The target is a bacterial tryptophan--tRNA ligase.

Target sequence: MSKSDPNQKSFITLLDEPKQLEKKIKSAVTDSEGIVRYDKENKPGIANLLTIYSVLGNISIAELEQKYEGKGYGEFKGDLANVVIEALKPIQDRYYELIESDELDRILDEGAEKAKTAQQTKC

Starting minibinder sequence: HGGEEEEEEEEELIRLRAEIQQDPPALAIFLPILMFLLDPSYERELEEAMRRFPDAAEKAVEYVVKMLERQPELRDNAEELRRIWEEVRSQ

Predicted starting complex, target first:
Amino acid sequence: MSKSDPNQKSFITLLDEPKQLEKKIKSAVTDSEGIVRYDKENKPGIANLLTIYSVLGNISIAELEQKYEGKGYGEFKGDLANVVIEALKPIQDRYYELIESDELDRILDEGAEKAKTAQQTKC
Amino acid sequence: HGGEEEEEEEEELIRLRAEIQQDPPALAIFLPILMFLLDPSYERELEEAMRRFPDAAEKAVEYVVKMLERQPELRDNAEELRRIWEEVRSQ
Repeated sequence: MSKSDPNQKSFITLLDEPKQLEKKIKSAVTDSEGIVRYDKENKPGIANLLTIYSVLGNISIAELEQKYEGKGYGEFKGDLANVVIEALKPIQDRYYELIESDELDRILDEGAEKAKTAQQTKC
Repeated sequence: HGGEEEEEEEEELIRLRAEIQQDPPALAIFLPILMFLLDPSYERELEEAMRRFPDAAEKAVEYVVKMLERQPELRDNAEELRRIWEEVRSQ
């Protein structure tokens, strides 16, 4: 039913990947050095986590290295996971608003709306 | 020197981030960009999202590239993200 397609199309949802991102951060394989320092060649796992942290937290690599000086990867990953959750919260809130209206489905299906096939599959 | 310019750049980035947060398609691109930055094997998923929402992709890429370029260590990431977007938009 095309009207219920919003649930399935909207379920190809903007929000499935936040859970995957959080999971990848928590399970990220790092290194044995145990120091939060940006070194793309020798510490690519930490480097990628620092990159995400810097973009989402609007904080420089140097400031992050200083913030976690003398701290372990567990604290670093835990804090980063929280930063991710905070950054993605507006996405989740907006998604739930749209799923109760047809607005998100209309935005995503503008081509299908014009093509009439979405209307025909309704039946 | 640079203090006032940095403050104006910071305000511009805050405004751009707010624009992305108020635009569901731009928000939909933002997440694949983050997944790609964390794990480059997500490049295909990012490209597909960019093709689906090209105007939104331009917005999201601009924001993330500007954030990355502020850090010398991250300029290679910014260049790669820009290259991916340029390839997608040229098709």

All structures and binding effects described here are computed predictions, and experiments might show something different.

## Design 1: Positions 14, 17 and 31

With Ile14Arg/Arg17Met/Leu31Ile in the starting binder, predicted affinity rises. On helix 2, Ile31 keeps leucine's contacts with target Glu17, Pro18 and Leu88 and adds Leu14. Neither new residue on helix 1 holds a contact, so better hydrophobic packing at 31 is the likeliest cause, though it is not isolated. This becomes the template, the best design so far, on which further replacements are made.

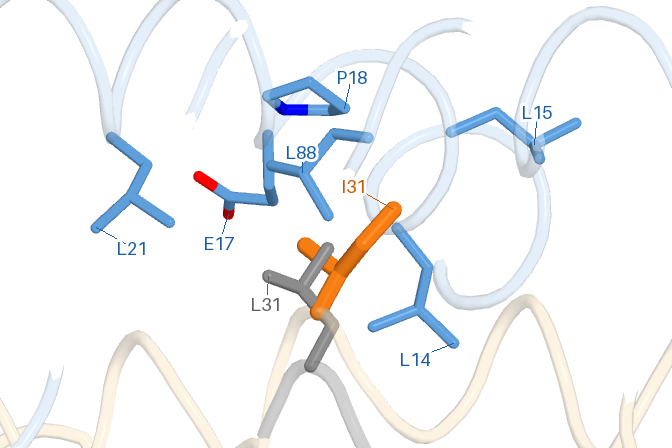
Leu31Ile, with the old side chain gray, the new one orange, and target residues, including Leu14, Pro18 and Leu88, blue. Throughout, dashed lines are the polar contacts of just the one model drawn; the description keeps to bonds found in a majority of the models.

## Design 2: Positions 24, 39 and 48

Pro24Leu/Asp39Ser/Glu48Ser leaves predicted binding about the same. Leu24 lies against target Leu98 as the proline did, exchanging Tyr95 for Arg94, while Ser48 gives up only a glancing contact. Ser39 loses the salt bridge to target Lys24, but binder Tyr42 now hydrogen-bonds to that lysine, perhaps compensating. The template stays.

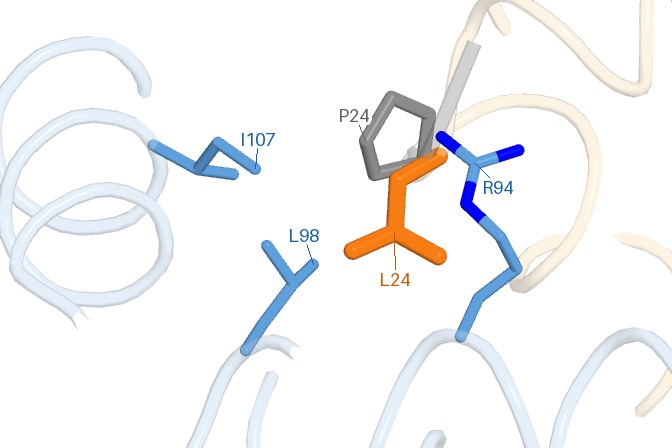
Pro24Leu near target Arg94, Leu98 and Ile107, with the old binder overlaid on the new pose.

## Design 3: Positions 32, 38 and 53

Predicted affinity falls with Pro32Ala/Leu38Tyr/Phe53Pro, and the set is dropped. Tyr38 reaches target Ala28 but loses leucine's packing against Leu21 and Lys24. Ala32 and Pro53 let go of target Leu14 and Phe11, respectively. The binder shifts, and its Asp39 salt bridge breaks. A bulkier side chain at 38 or the missing ring at 53 could be responsible, but this design cannot separate the effects.

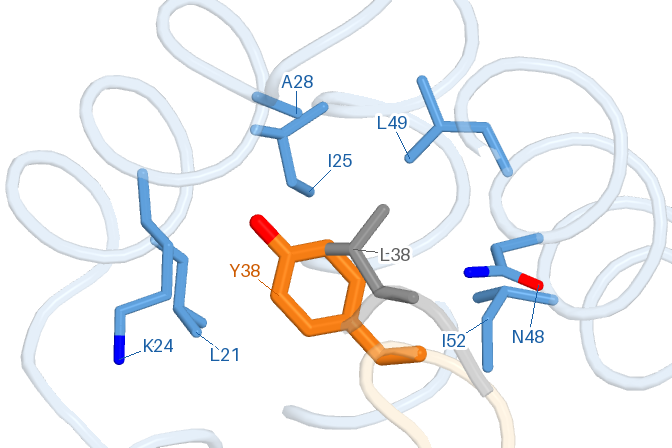
Leu38Tyr among target Leu21, Lys24, Ala28, Leu49 and Ile52.

## Design 4: Positions 52, 68 and 74

Arg52Lys/Leu68Glu/Leu74Glu greatly reduces predicted binding and is discarded. No reliable complex emerges, so only the old contacts can guide us. Binder Leu68 covers target Val55, Leu74 sits against target Tyr38, Thr51 and Ile61, and Arg52 bonds to the backbone of target Asn7. Burying carboxylates on the largely nonpolar patch under the leucines is probably costly, although the lysine may contribute.

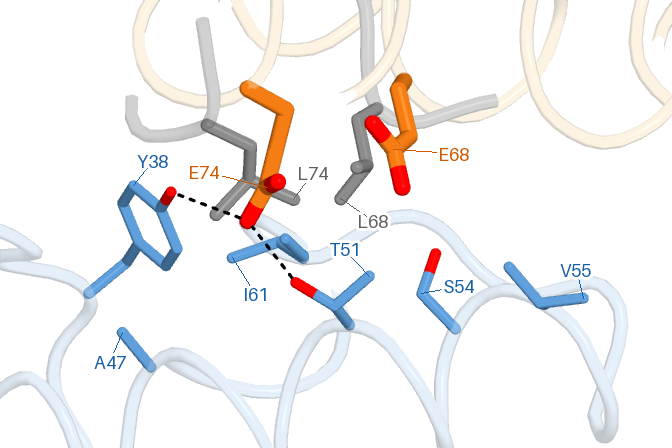
Leu74Glu and Leu68Glu with target Tyr38, Thr51, Val55 and Ile61.

## Design 5: Position 38

On making Leu38Ala alone, predicted affinity falls steeply. This helix 2 leucine nestles among target Leu21, Lys24, Leu49 and Ile52, with its backbone hydrogen-bonded to Asn48. With alanine, the binder can no longer be placed with confidence. A methyl group presumably leaves too much of that hollow empty, which marks Leu38 as an anchor, and the template keeps it.

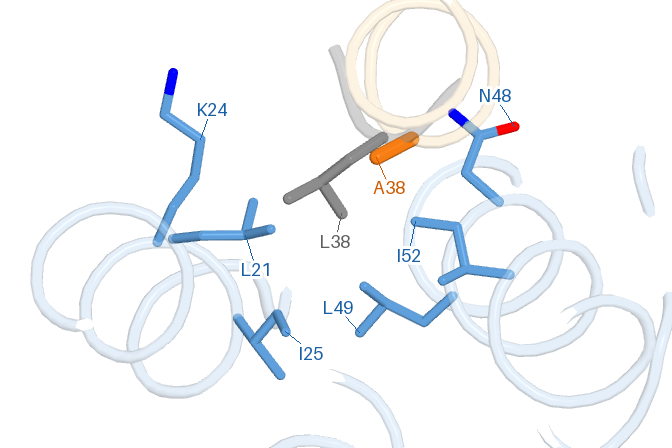
Leu38Ala surrounded by target Leu21, Lys24, Asn48, Leu49 and Ile52.

## Design 6: Position 70

After the charge reversal Arg70Glu, predicted binding is sharply reduced. The arginine, on helix 4, hydrogen-bonds to target Asn58, whereas the glutamate variant has no dependable binding mode. Glutamate cannot donate a hydrogen bond as arginine does, and it alters the local electrostatics, but that contact alone hardly explains so large a loss. Arg70 stays.

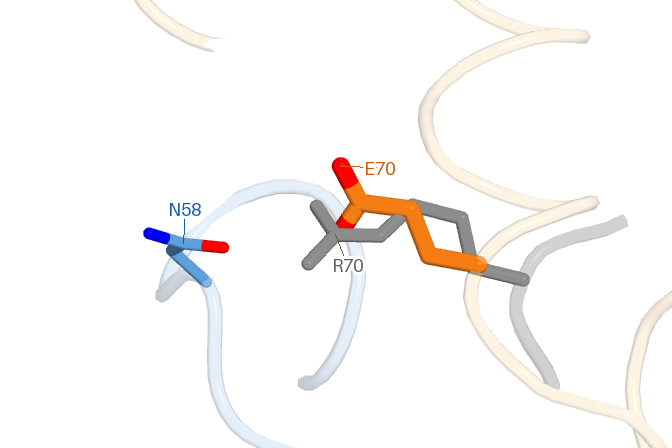
Arg70Glu beside target Asn58.

## Design 7: Positions 34, 37 and 70

Leu34Lys/Leu37His/Arg70Ser brings a large fall in predicted affinity. The helix 2 leucines together cover target Leu21, Thr51, Ile52 and Leu56. In the shifted complex, Lys34 lies along target Val55 and Leu56, His37 only grazes Asn48, and Ser70 loses the bond to Asn58. Polar groups probably suit this greasy stretch poorly, though losing the arginine may also matter. None is retained.

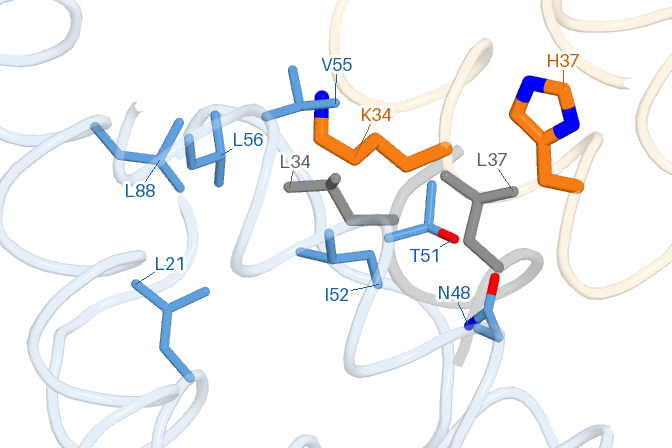
Leu34Lys and Leu37His with target Leu21, Thr51, Ile52, Val55 and Leu56.

## Design 8: Position 32

Pro32Ala by itself improves predicted binding and enters the template. Alanine touches target Leu14 more lightly than proline did, but contacts appear elsewhere: binder Phe30 and Ile31 meet target Leu56 and Ile91, respectively, and binder Glu10 hydrogen-bonds to target Asn58. Removing a proline from within helix 2 may let it settle better. The loss in design 3 therefore probably came from the accompanying replacements.

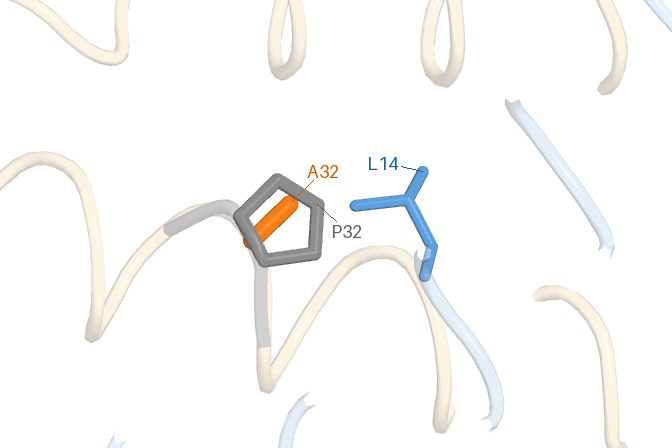
Pro32Ala next to target Leu14, with the old binder superposed on the new pose.

## Design 9: Position 25

Predicted binding is essentially unchanged by Pro25Trp. Near the start of helix 2, the proline rests on target Ile107, while tryptophan contacts target Phe11 instead. Trading one hydrophobic contact for another seems to bring no net benefit, despite the larger ring, so Pro25 remains.

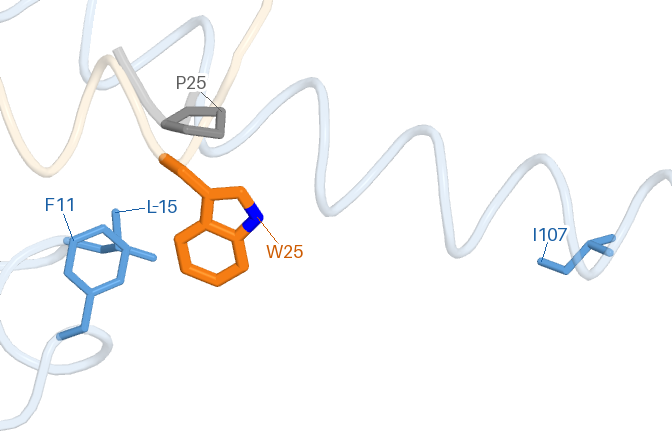
Pro25Trp with target Phe11, Leu15 and Ile107.

## Design 10: Position 27

With Leu27Gly, predicted affinity rises, giving a new template. Leucine packed against target Ile91, and glycine only brushes it and Leu15. Binder Ile31 also loses some packing. In exchange, binder Gln21 and Pro24 reach target Pro90 and Leu104, and the backbone of binder Gln22 bonds to target Arg94. Removing bulk apparently lets the junction of helices 1 and 2 approach more closely.

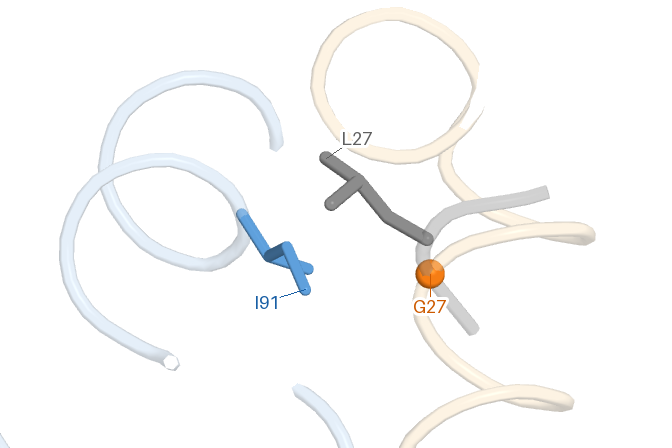
Leu27Gly opposite target Ile91.

## Design 11: Position 89

Arg89Lys makes no appreciable difference to predicted affinity. Neither side chain, near the end of helix 5, holds a contact with the target, and the positive charge is preserved, so the interface has little reason to respond. The template keeps arginine.

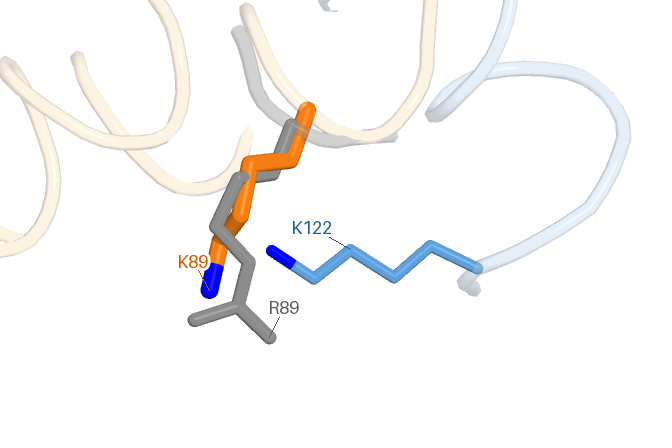
Arg89Lys shown with target Lys122.

## Design 12: Position 22

Predicted binding holds steady with Gln22Arg, which is not adopted. At the end of helix 1, this residue bonds to target Arg94 through its backbone, so the bond survives a change of side chain. The new arginine brings a like charge close to Arg94, without an evident net penalty.

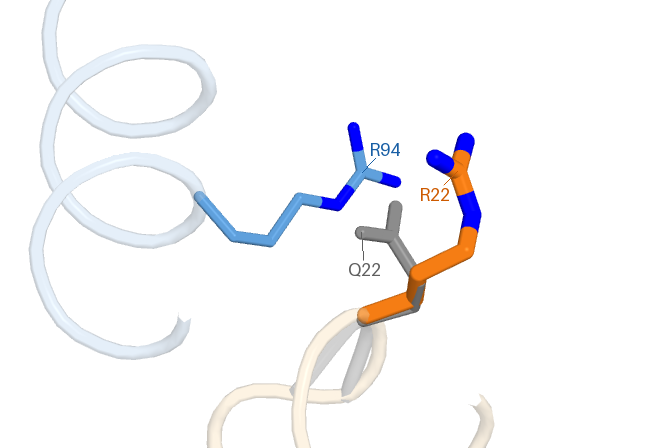
Gln22Arg alongside target Arg94.

## Design 13: Positions 35, 52 and 55

For Met35Arg/Arg52Leu/Asp55Phe, predicted affinity is about level with the template, which stands. Arg35 exchanges methionine's contacts with target Gln20, Leu21 and Lys24 for packing against Leu14. Leu52 stays against target Gln8 but loses the bond to Asn7, and Phe55 finds no lasting partner. These positions look tolerant, although opposing effects could be cancelling.

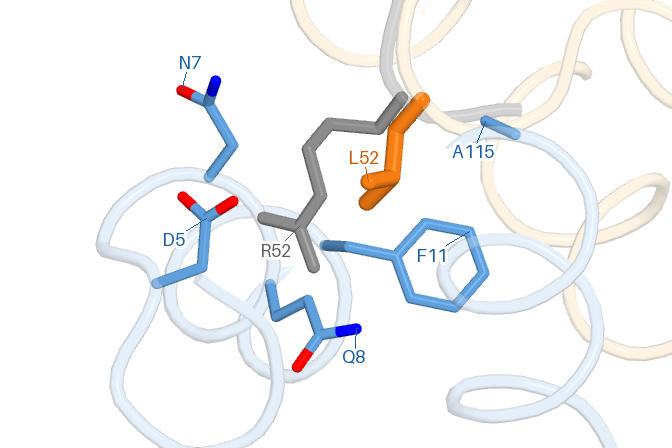
Arg52Leu near target Asn7, Gln8 and Phe11.

## Design 14: Position 37

Leu37Thr leaves predicted binding much as it was and is not carried forward. Threonine preserves the packing against target Thr51 and Ile52, and the backbone hydrogen bond to target Asn48 passes from binder residue 38 to 37. A small branched side chain seems sufficient here, whereas histidine lost that packing amid the other changes of design 7.

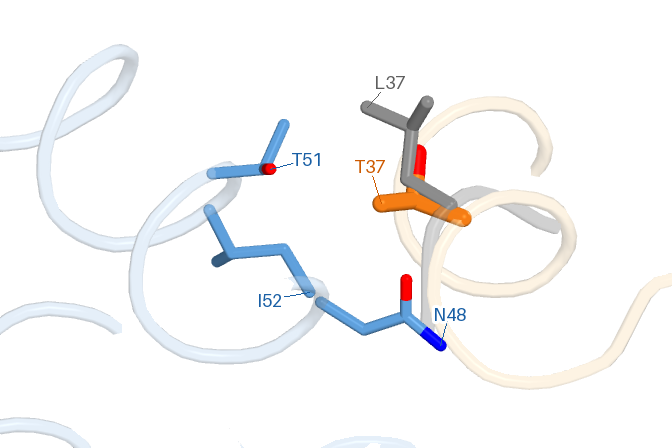
Leu37Thr with target Asn48, Thr51 and Ile52.

## Design 15: Position 52

With Arg52Trp on helix 3, predicted affinity scarcely moves. Arginine bonds to the backbone of target Asn7 and leans on Gln8, while tryptophan spreads across target Asn7, Phe11, Gly111 and Ala112. The broader packing may merely offset the lost hydrogen bond, or, given design 13, this position may contribute little. Arginine is kept.

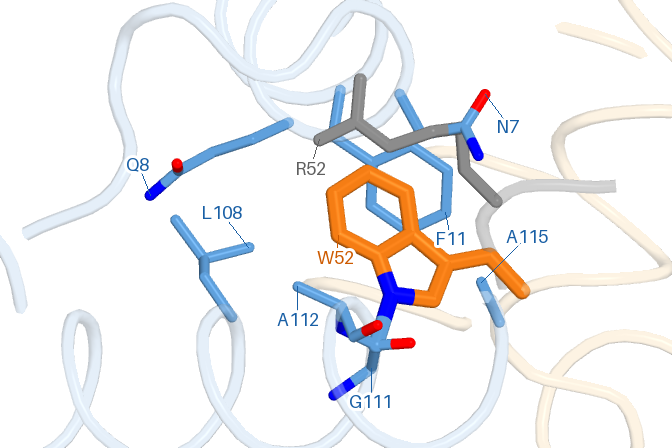
Arg52Trp among target Asn7, Gln8, Phe11, Gly111 and Ala112.

## Design 16: Position 39

When Asp39Ser is made alone, predicted binding is effectively unchanged. The loop aspartate forms a salt bridge with target Lys24, and serine puts nothing in its place. As in design 2, the bridge appears dispensable, perhaps because water solvates the separate charges about as well. The template is unaltered.

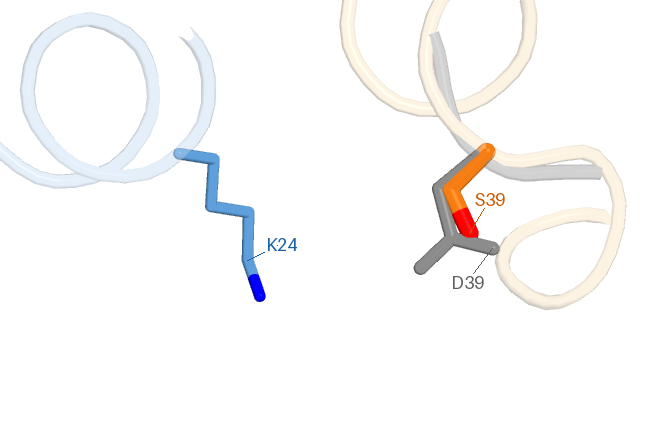
Asp39Ser beside target Lys24.

## Design 17: Position 42

Tyr42Asn has little effect on predicted affinity and is set aside. The helix 3 tyrosine only skims target Leu14, and asparagine makes no persistent contact. Binder Leu38 loses touch with target Ile25 and the Asp39 salt bridge disappears, suggesting that both interactions are secondary.

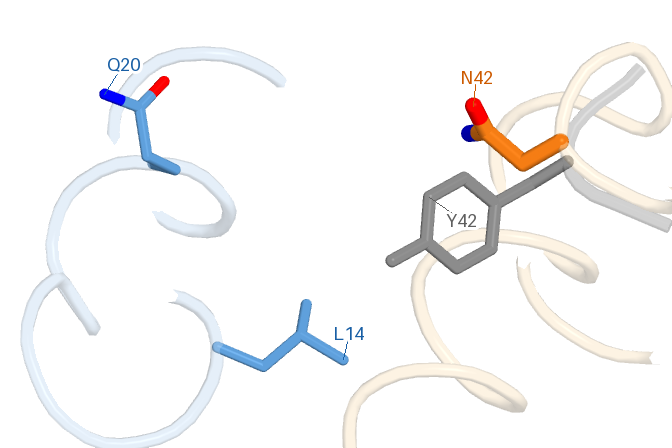
Tyr42Asn near target Leu14 and Gln20.

## Design 18: Position 31

Predicted binding stays about the same with Ile31Met. Methionine retains isoleucine's contacts with target Leu14 and Leu88 and extends to Pro18. The added reach may be balanced by the cost of ordering a more flexible side chain, and Ile31 remains.

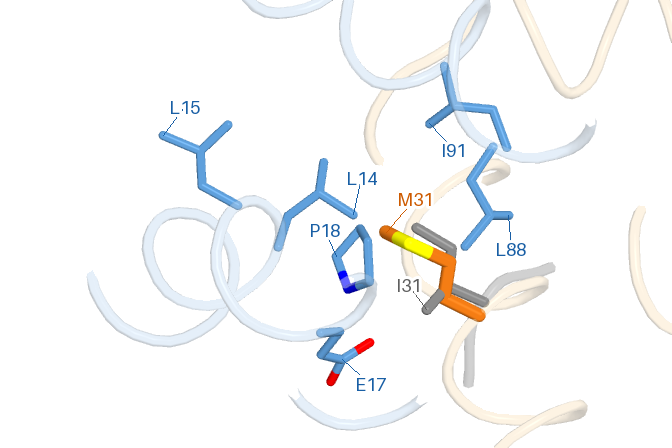
Ile31Met with target Leu14, Pro18 and Leu88.

## The resulting binder

The best overall is design 10, which carries Ile14Arg/Arg17Met/Leu27Gly/Leu31Ile/Pro32Ala. Its predicted binding is greatly improved over the start, and its interface is modelled with confidence.

Final sequence: HGGEEEEEEEEELRRLMAEIQQDPPAGAIFIAILMFLLDPSYERELEEAMRRFPDAAEKAVEYVVKMLERQPELRDNAEELRRIWEEVRSQ

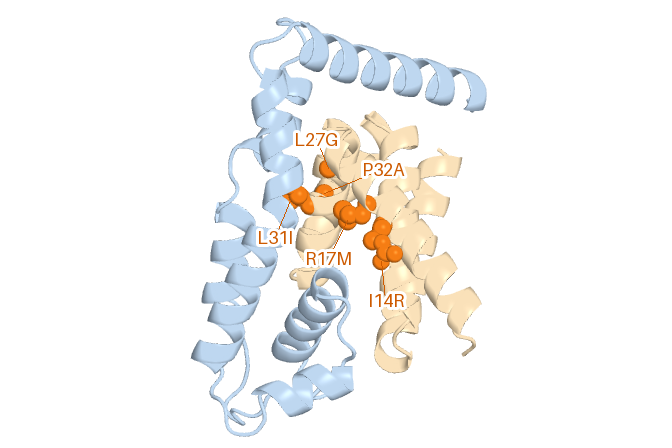
The whole final complex, with the target pale blue, the binder pale orange, and side chains that differ from the start as orange spheres.

The predictions favor a hydrophobic face on binder helix 2, laid against target Leu21, Leu49, Ile52, Leu56 and Leu88. Binder Leu38 is the clearest anchor, supported by Phe30, Leu34, isoleucine or methionine at 31, and leucine or threonine at 37. Glycine at 27 and alanine at 32 are preferred to the original leucine and proline, apparently because they let neighboring residues fit better.

On helices 4 and 5, the predictions favor keeping Leu68 and Leu74 against target Val55, Tyr38 and Ile61, and Arg70 within reach of target Asn58. They argue against trimming Leu38 to alanine or making position 70 acidic and, on the evidence of combined replacements only, against charges at 34, 68 and 74. The binder's Asp39 salt bridge is optional, and tryptophan at 25 or 52 brings no predicted gain. This target seems to reward a well-seated aliphatic core more than extra contacts around its rim.